The target is a DUF3617 family protein from Hyphomicrobiales.

Target sequence: MLYRLALATLLIATVPALAQPRAAERRSTDFAGQWASQPGGRAGVEIRVSGHQIEAREVFTTRTASSCGTRGGGQVNGLTANIRFQGICADGRTTSDTRCTVTLETRDRIKTSCRNGHTAVLHRVGR

Starting minibinder sequence: MKTAEYIKKAISDLKNEKNKDENIEKAIKFLEKILEGVEAGDLDYELMAEARDFANKHKMPDVLSVSQILFLFA

Computed backbone of the complex, before any changes:
Amino acid sequence: MLYRLALATLLIATVPALAQPRAAERRSTDFAGQWASQPGGRAGVEIRVSGHQIEAREVFTTRTASSCGTRGGGQVNGLTANIRFQGICADGRTTSDTRCTVTLETRDRIKTSCRNGHTAVLHRVGR
Amino acid sequence: MKTAEYIKKAISDLKNEKNKDENIEKAIKFLEKILEGVEAGDLDYELMAEARDFANKHKMPDVLSVSQILFLFA
């Protein structure tokens, strides 16, 4: 009669650890999106991330198309990226390189620090 | 240094050119107008594009560098 108490083992179901909500977690992919110099401002740069590769391009347009554009490429490691920006113009001329360290301070805020001495804070535009 | 200070440095460097010509004077005027917009928080993207194209035409790498900063980070 007391024999059946031993069958109360246990399916202790090991519940798999639930993934935490992604909204609180910062990752290198959080660099991706459009960014502006002012909160709620017009986006000037779009960032894309693929693995450890990071790309950036200027994204706003003018009524008269400029003969030049700017692209950036580089590597991301954790919450820091190193990006080389180059200007390319329709006549095939390239501008001077601008090399920057880019840091994801929050999911909606990045800081840039460039070898030319320039620094900026960028704010995410939309989601 | 932030964008306004970066532009001010570029203007100062151009004003100190020993052989300023008409194109250097025009570049200074472009940057002074752009600086006004940056300081007011009201960017003139058409003026910025015009200045970049001018700087490319006349081979002014310092003005082009400012223009890259503006289109990316201003």

All structures and binding effects described here are computed rather than measured.

## Trial 1: Tyr6 to Phe

Here's what Tyr6 to Phe does to this binder: it leaves predicted affinity about the same. In the binder's first helix, Tyr6 rests against target Asn116 and His118 and hydrogen-bonds to the asparagine. Phenylalanine keeps the packing without the bond, which suggests the hydroxyl adds little. The starting design remains the baseline.

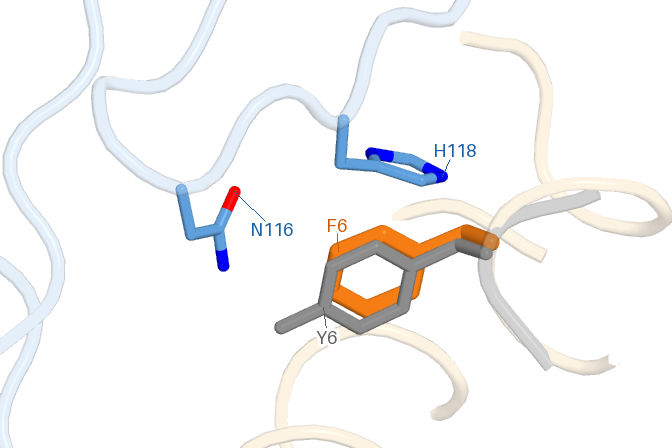
Tyr6 to Phe beside target Asn116 and His118, with the old side chain gray, the new one orange and target residues blue. Only one of the repeated predictions is pictured each time, with dashes for its possible hydrogen bonds; the text follows the consensus of the predictions, so the two can differ.

## Trial 2: Positions 6, 56 and 65

Once Tyr6 to Phe, Asn56 to His and Ser65 to Glu are made, the binder is expected to grip the target more tightly than the baseline does. In helix 3, His56 stays against target Cys68 and Cys89, trades a hydrogen bond to Arg93 for one to Asp91, and packs against both of those loop residues. In helix 4, the longer Glu65 hydrogen-bonds to target Asn116, which serine only grazes.

Phe6 is neutral alone, so the gain probably involves one or both of the other substitutions. All three enter the baseline.

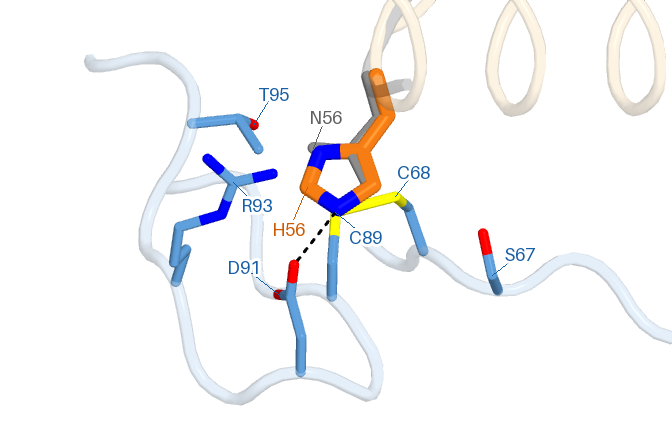
Asn56 to His, with target Cys68, Cys89, Asp91 and Arg93.

## Trial 3: Positions 46, 71 and 74

Under Glu46 to Leu, Phe71 to Asn and Ala74 to Ser, predicted affinity moves downward. Leu46 gives up glutamate's hold on the target loop at Thr62 and Arg63, including a hydrogen bond to the Arg63 backbone. Asn71 only skims target Glu58 and Phe60, where the ring packs, while Ser74 keeps the backbone bond to target Ser37. Binder Phe73 also loses target Cys100. No single substitution can be blamed, and none is kept.

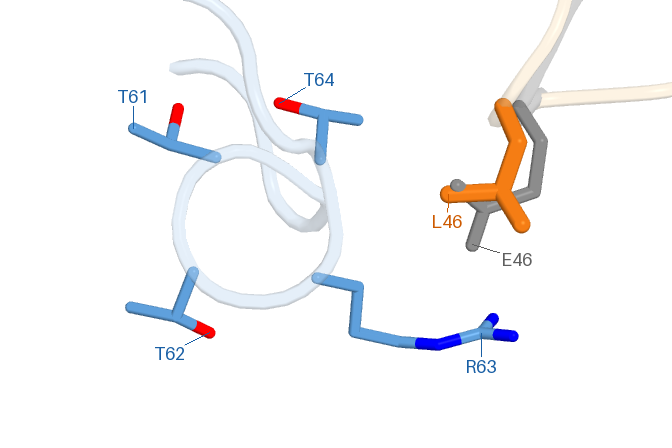
Glu46 to Leu beside target Thr62 and Arg63.

## Trial 4: Met1 to Ile

The Met1 to Ile variant, modelled against the target, shows a loss in affinity. Either residue at the binder's N-terminus forms backbone-to-backbone hydrogen bonds with target Gly117 and Thr119, so the contacts don't explain the drop. Met1 stays.

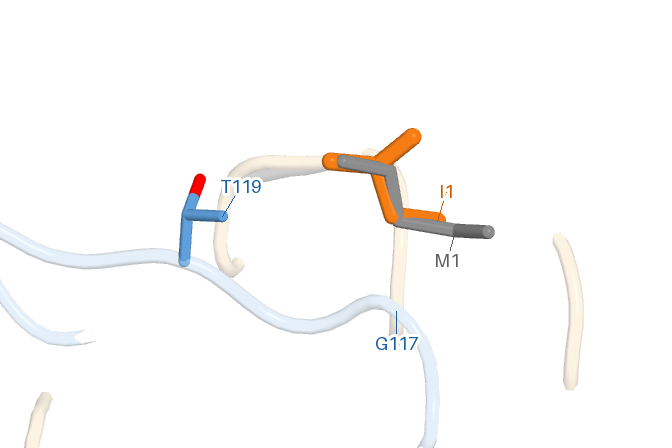
Met1 to Ile, with target Gly117 and Thr119.

## Trial 5: Glu65 to Asp

Applied to the baseline, Glu65 to Asp is predicted to disfavor binding. Aspartate has the same charge but is one carbon shorter, and it loses the hydrogen bond and packing with target Asn116, merely brushing Ser96. Binder Arg52 gains a bond to target Thr70, apparently too little to compensate. Reach seems to matter here, and Glu65 stays.

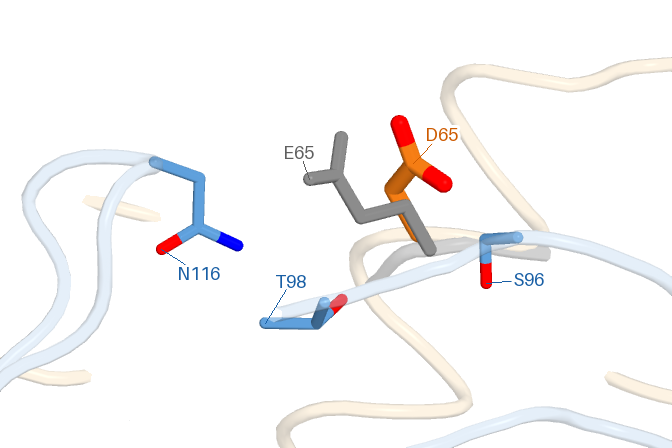
Glu65 to Asp near target Ser96, Thr98 and Asn116.

## Trial 6: Leu72 to Trp

Versus the baseline, Leu72 to Trp is predicted to bind worse. From helix 4, Leu72 nestles against Val45, Glu58, Thr70 and Phe85 on the target's strands. Tryptophan keeps the last two and reaches target Arg71, but leaves Val45 and Glu58. Its broad ring may be too bulky to settle where leucine does, and it is not kept.

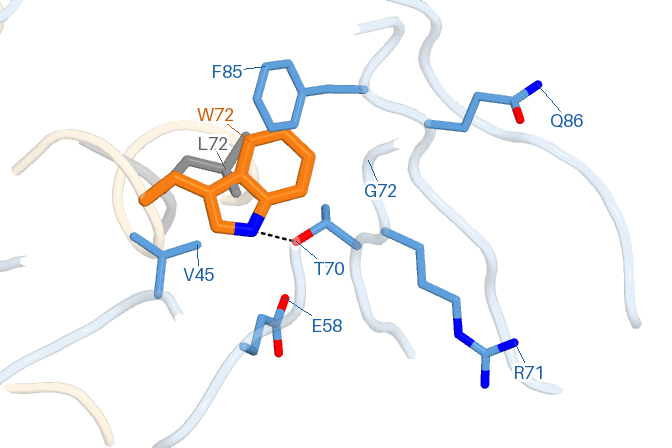
Leu72 to Trp among target Val45, Glu58, Thr70, Arg71 and Phe85.

## Trial 7: Ile69 to Thr

Here's what Ile69 to Thr does: it raises predicted affinity. This helix 4 position lies against target His118 either way, but threonine adds a hydrogen bond to target Asn116. A branched side chain with a hydroxyl seems to suit this polar patch better than pure hydrocarbon. Binder Met1 also gains packing with target Gly117 and a further bond to Thr119. Thr69 joins the baseline.

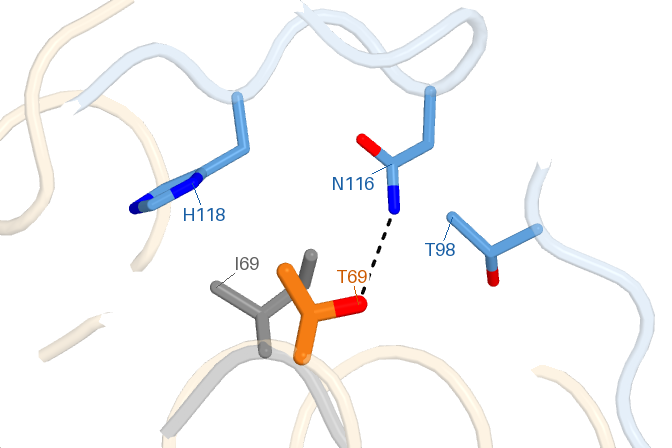
Ile69 to Thr, with target Thr98, Asn116 and His118.

## Trial 8: Phe73 to Tyr

Once Phe73 to Tyr is made, the binder is expected to grip far more loosely than the baseline. Phe73, at the end of helix 4, sits among target Phe85, Thr112, Cys114, His118 and Leu122. Tyrosine keeps these neighbors and adds Ala120, while binder Leu72 loses target Glu58. The new hydroxyl finds no hydrogen-bond partner, so the likely cost is burying a polar group in a mostly nonpolar site. Phe73 stays.

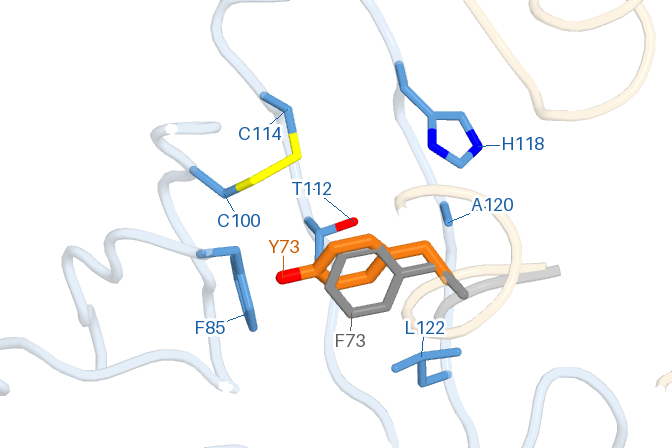
Phe73 to Tyr among target Phe85, Thr112, Cys114, His118, Ala120 and Leu122.

## Trial 9: Positions 52, 64 and 73

Under Arg52 to Glu, Leu64 to Ile and Phe73 to Ile, predicted affinity falls steeply. In the baseline, Arg52 forms a salt bridge with target Glu58, Phe73 occupies the patch around target Phe85, and Leu64 has no consistent partner. The variant cannot be placed reliably on the target, so its contacts are unknown. Charge repulsion and loss of the ring are both plausible causes. The baseline stands.

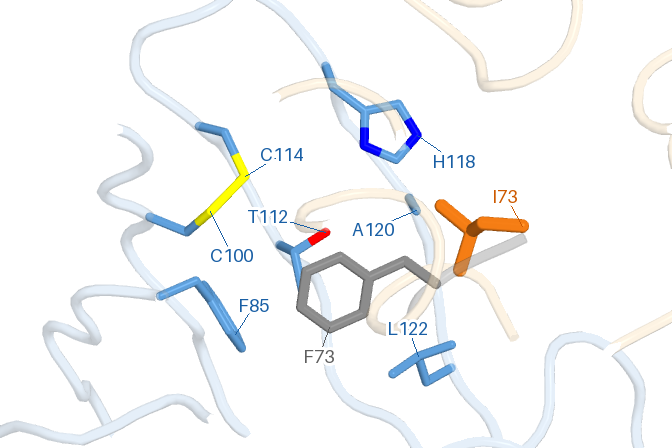
Phe73 to Ile, with target Phe85, Thr112, Cys114, His118 and Leu122.

## Trial 10: Met1 to Thr

The Met1 to Thr variant shows a large loss in computed affinity. Met1 pairs its backbone with the target strand at Gly117 and Thr119, whereas threonine makes no lasting contact. Isoleucine and threonine both branch next to the backbone and both fare worse, hinting that an unbranched side chain fits better. Met1 is retained.

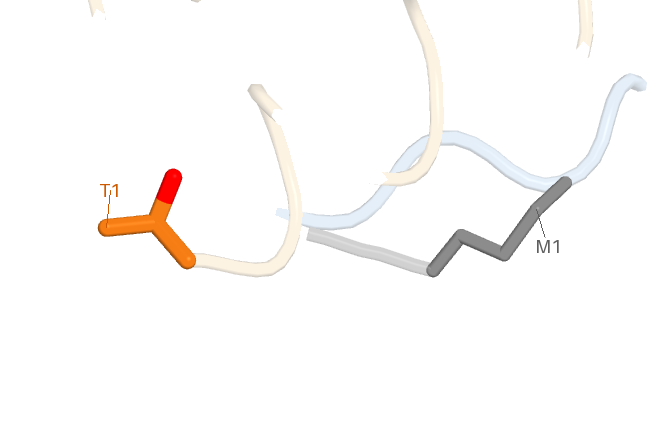
Met1 to Thr, with the old binder laid onto the new pose and no target residue near enough to draw.

## Trial 11: Arg52 to Leu

Applied to the baseline, Arg52 to Leu is predicted to be roughly binding-neutral. From helix 3, arginine forms the salt bridge to target Glu58 and hydrogen-bonds to Ser66 and the Cys68 backbone. Leucine retains only the packing against Cys68. Those polar links may earn little more than it costs to strip water from them. The baseline keeps Arg52.

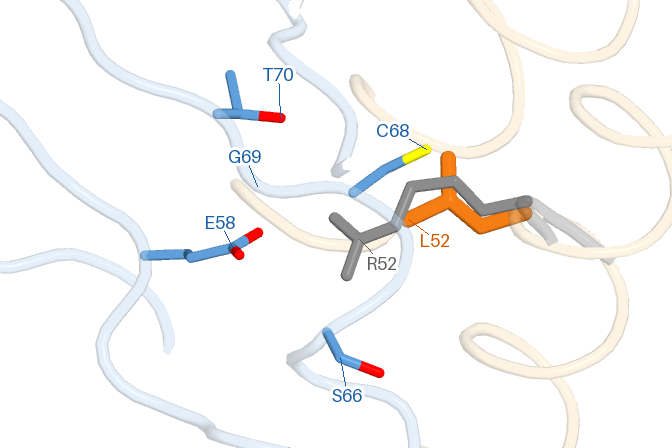
Arg52 to Leu near target Glu58, Ser66 and Cys68.

## Trial 12: Asp53 to Pro

Versus the baseline, Asp53 to Pro is predicted to bind far worse. Asp53 hydrogen-bonds to the target loop at Ser66 and Ser67, which proline hardly reaches. The whole binder shifts, picking up contacts elsewhere while its Met1 loses the bonds to target Thr119. Proline lacks both the carboxylate and a backbone NH, so it may distort helix 3 as well as releasing the loop. Asp53 stays.

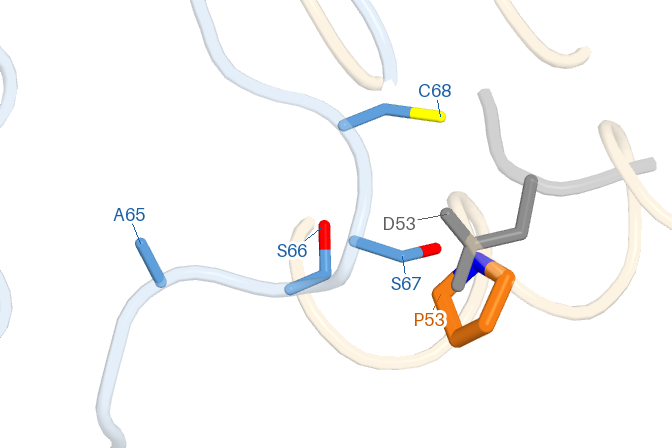
Asp53 to Pro beside target Ser66 and Ser67.

## Trial 13: Positions 56, 59 and 65

Here's what His56 to Tyr, Lys59 to Tyr and Glu65 to Gln do together: they lower predicted affinity. Tyr56 keeps the bond to target Asp91 and adds packing with Arg93 and Thr95. In the binder's loop, Tyr59 leans on target Arg93, removing a close pairing of positive charges. Gln65, however, exchanges bonds to target Thr98 and Asn116 for one to the Asp97 backbone. That resembles the loss with Asp65, though this trial doesn't isolate it. None is carried forward.

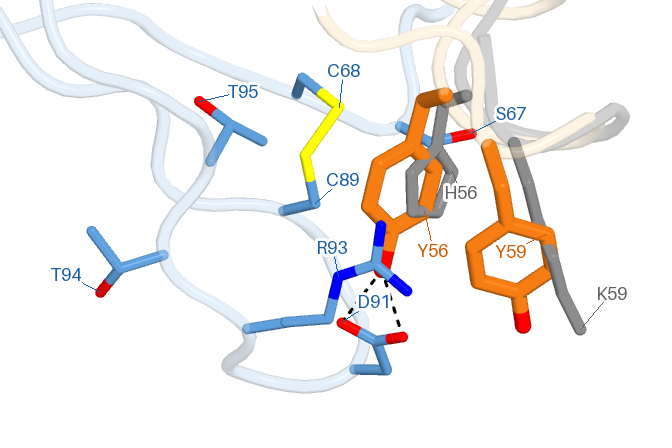
His56 to Tyr and Lys59 to Tyr, with target Cys68, Cys89, Asp91, Arg93 and Thr95.

## Trial 14: Glu65 to Ile

Once Glu65 to Ile is made, the binder is expected to hold the target more loosely. Isoleucine touches target Ser96, but its side chain cannot hydrogen-bond to Thr98 or Asn116. Binder Leu72 also loses target Glu58. The site again appears to favor glutamate's long, polar reach, and Glu65 remains.

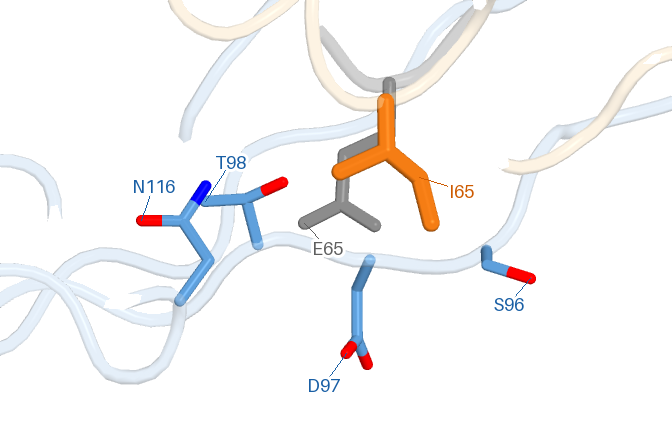
Glu65 to Ile near target Ser96, Thr98 and Asn116.

## Trial 15: Positions 56, 68 and 72

Under His56 to Ser, Gln68 to Tyr and Leu72 to Met, modelled affinity moves downward. Ser56 bonds to target Arg93 but gives up Cys68, Cys89 and Asp91. Binder Tyr68 replaces a lightly engaged glutamine and presses against target Cys68, Thr70, Gly87 and Thr95. Met72 keeps leucine's partners and extends to target Val45, Ala56 and Arg57. Broader contact need not mean a better fit, though the three effects can't be separated. The baseline is unchanged.

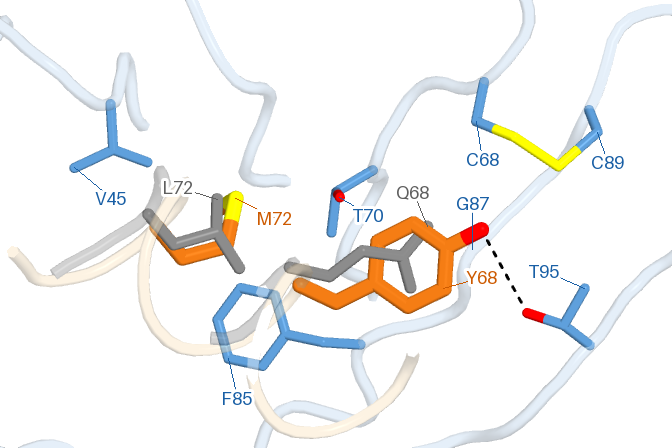
Leu72 to Met and Gln68 to Tyr, with target Val45, Cys68, Thr70, Phe85, Gly87 and Thr95.

## Trial 16: Phe73 to Leu

The Phe73 to Leu variant, modelled against the target, loses affinity. Leucine still meets target Phe85 and Thr112 but falls short of Cys114, His118 and Leu122. Elsewhere, binder Arg52 and Asp53 gain contacts while Met1 loses its packing. A smaller nonpolar side chain seems to underfill this site, and Phe73 is kept.

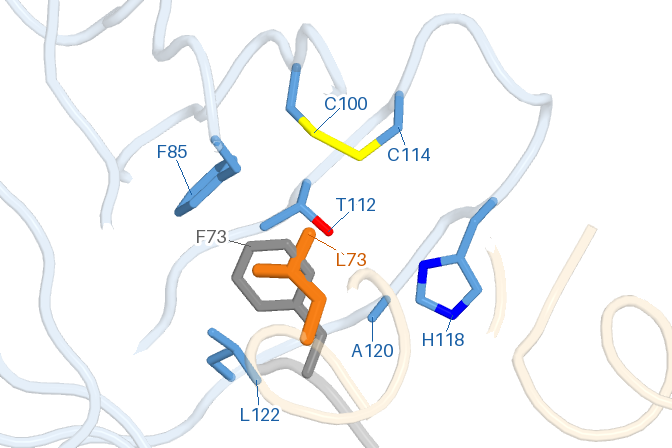
Phe73 to Leu among target Phe85, Thr112, Cys114, His118 and Leu122.

## Trial 17: Positions 6, 46 and 69

Applied to the baseline, Phe6 to Gln, Glu46 to Asp and Thr69 to Leu are predicted to strongly disfavor binding. Asp46 preserves the contacts with target Thr62 and Arg63. Gln6 gains a bond to target His118 but leaves Asn116, and Leu69 drops threonine's bond to that same asparagine. Binder Thr3 loses its bond to target His118, and Met1 its packing with target Gly117. The damage seems to center on this patch, without singling out one substitution. None is kept.

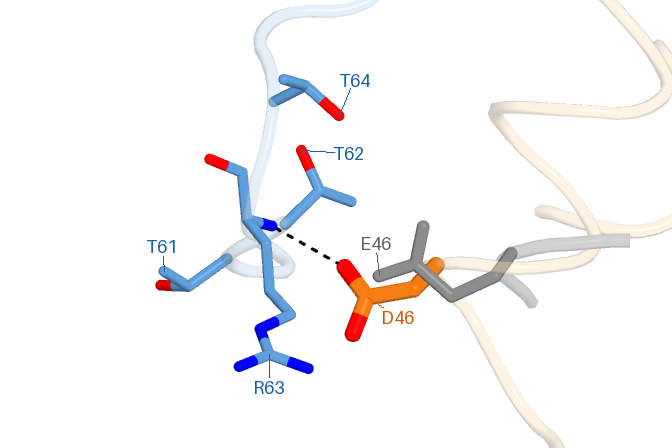
Glu46 to Asp beside target Thr62 and Arg63.

## Trial 18: Phe71 to Leu

Versus the baseline, Phe71 to Leu is predicted to bind better. In helix 4, phenylalanine lies against target Glu58, Phe60 and Thr62, whereas leucine makes only glancing contact with Gly44, Glu58 and Phe60. The contacts don't explain the gain, though a smaller, helix-friendly residue might let its neighbors seat more comfortably. Leu71 enters the baseline.

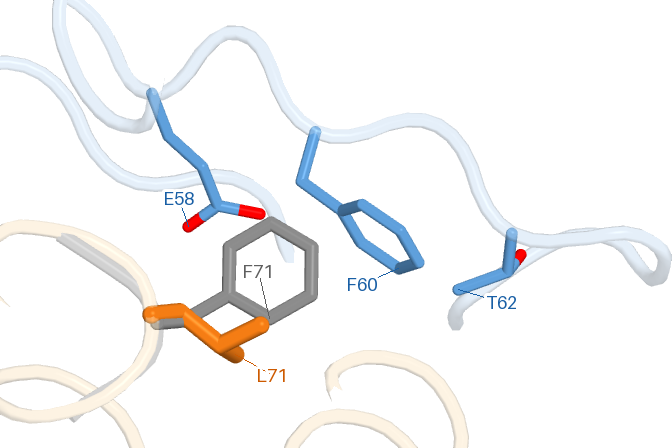
Phe71 to Leu, with target Glu58, Phe60 and Thr62.

## Trial 19: Tyr45 to Trp

Here's what Tyr45 to Trp does: it keeps predicted affinity about level. In helix 3, either ring rests on target Arg42 and Phe60, and tryptophan adds Gly44. Binder Ala49 and Phe73 also pick up target Phe60 and Val45, respectively. Tyrosine appears to cover this surface well enough, and it stays.

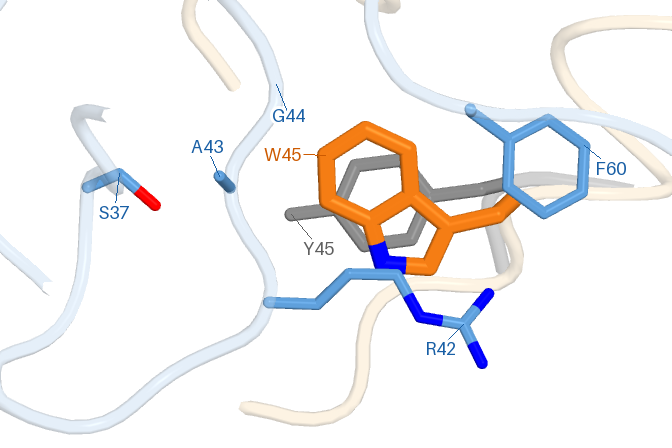
Tyr45 to Trp near target Arg42, Gly44 and Phe60.

## What this target wants from a binder

The best design carries Tyr6 to Phe, Asn56 to His, Ser65 to Glu, Ile69 to Thr and Phe71 to Leu, and is predicted to bind far better than the start.

Final sequence: MKTAEFIKKAISDLKNEKNKDENIEKAIKFLEKILEGVEAGDLDYELMAEARDFAHKHKMPDVLEVSQTLLLFA

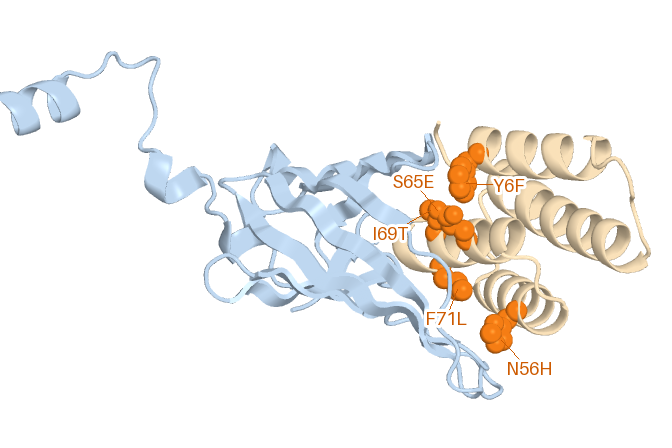
The final complex, with the target pale blue, the binder pale orange and side chains that differ from the start as orange spheres.

The predictions favor closely fitted nonpolar side chains around target Phe85: leucine at binder position 72 and phenylalanine at 73, with leucine preferred over phenylalanine at neighboring 71. Around target Asn116 and His118 they favor hydrogen-bonding partners, a long glutamate at 65 and a small threonine at 69, alongside either phenylalanine or tyrosine at 6.

They also favor keeping binder Met1 paired with the target strand and Asp53 bonded to target Ser66 and Ser67. Binder His56, facing target Asp91, belongs to the favored set, though it is never tested alone. There is more latitude at binder positions 45 and 52, which tolerate tryptophan and leucine, respectively.

The substitutions to avoid most, by these predictions, are threonine at 1, proline at 53 and tyrosine at 73. Smaller but clear predicted losses come from isoleucine at 1, a shorter or nonpolar side chain at 65, tryptophan's bulk at 72, and leucine in place of the ring at 73.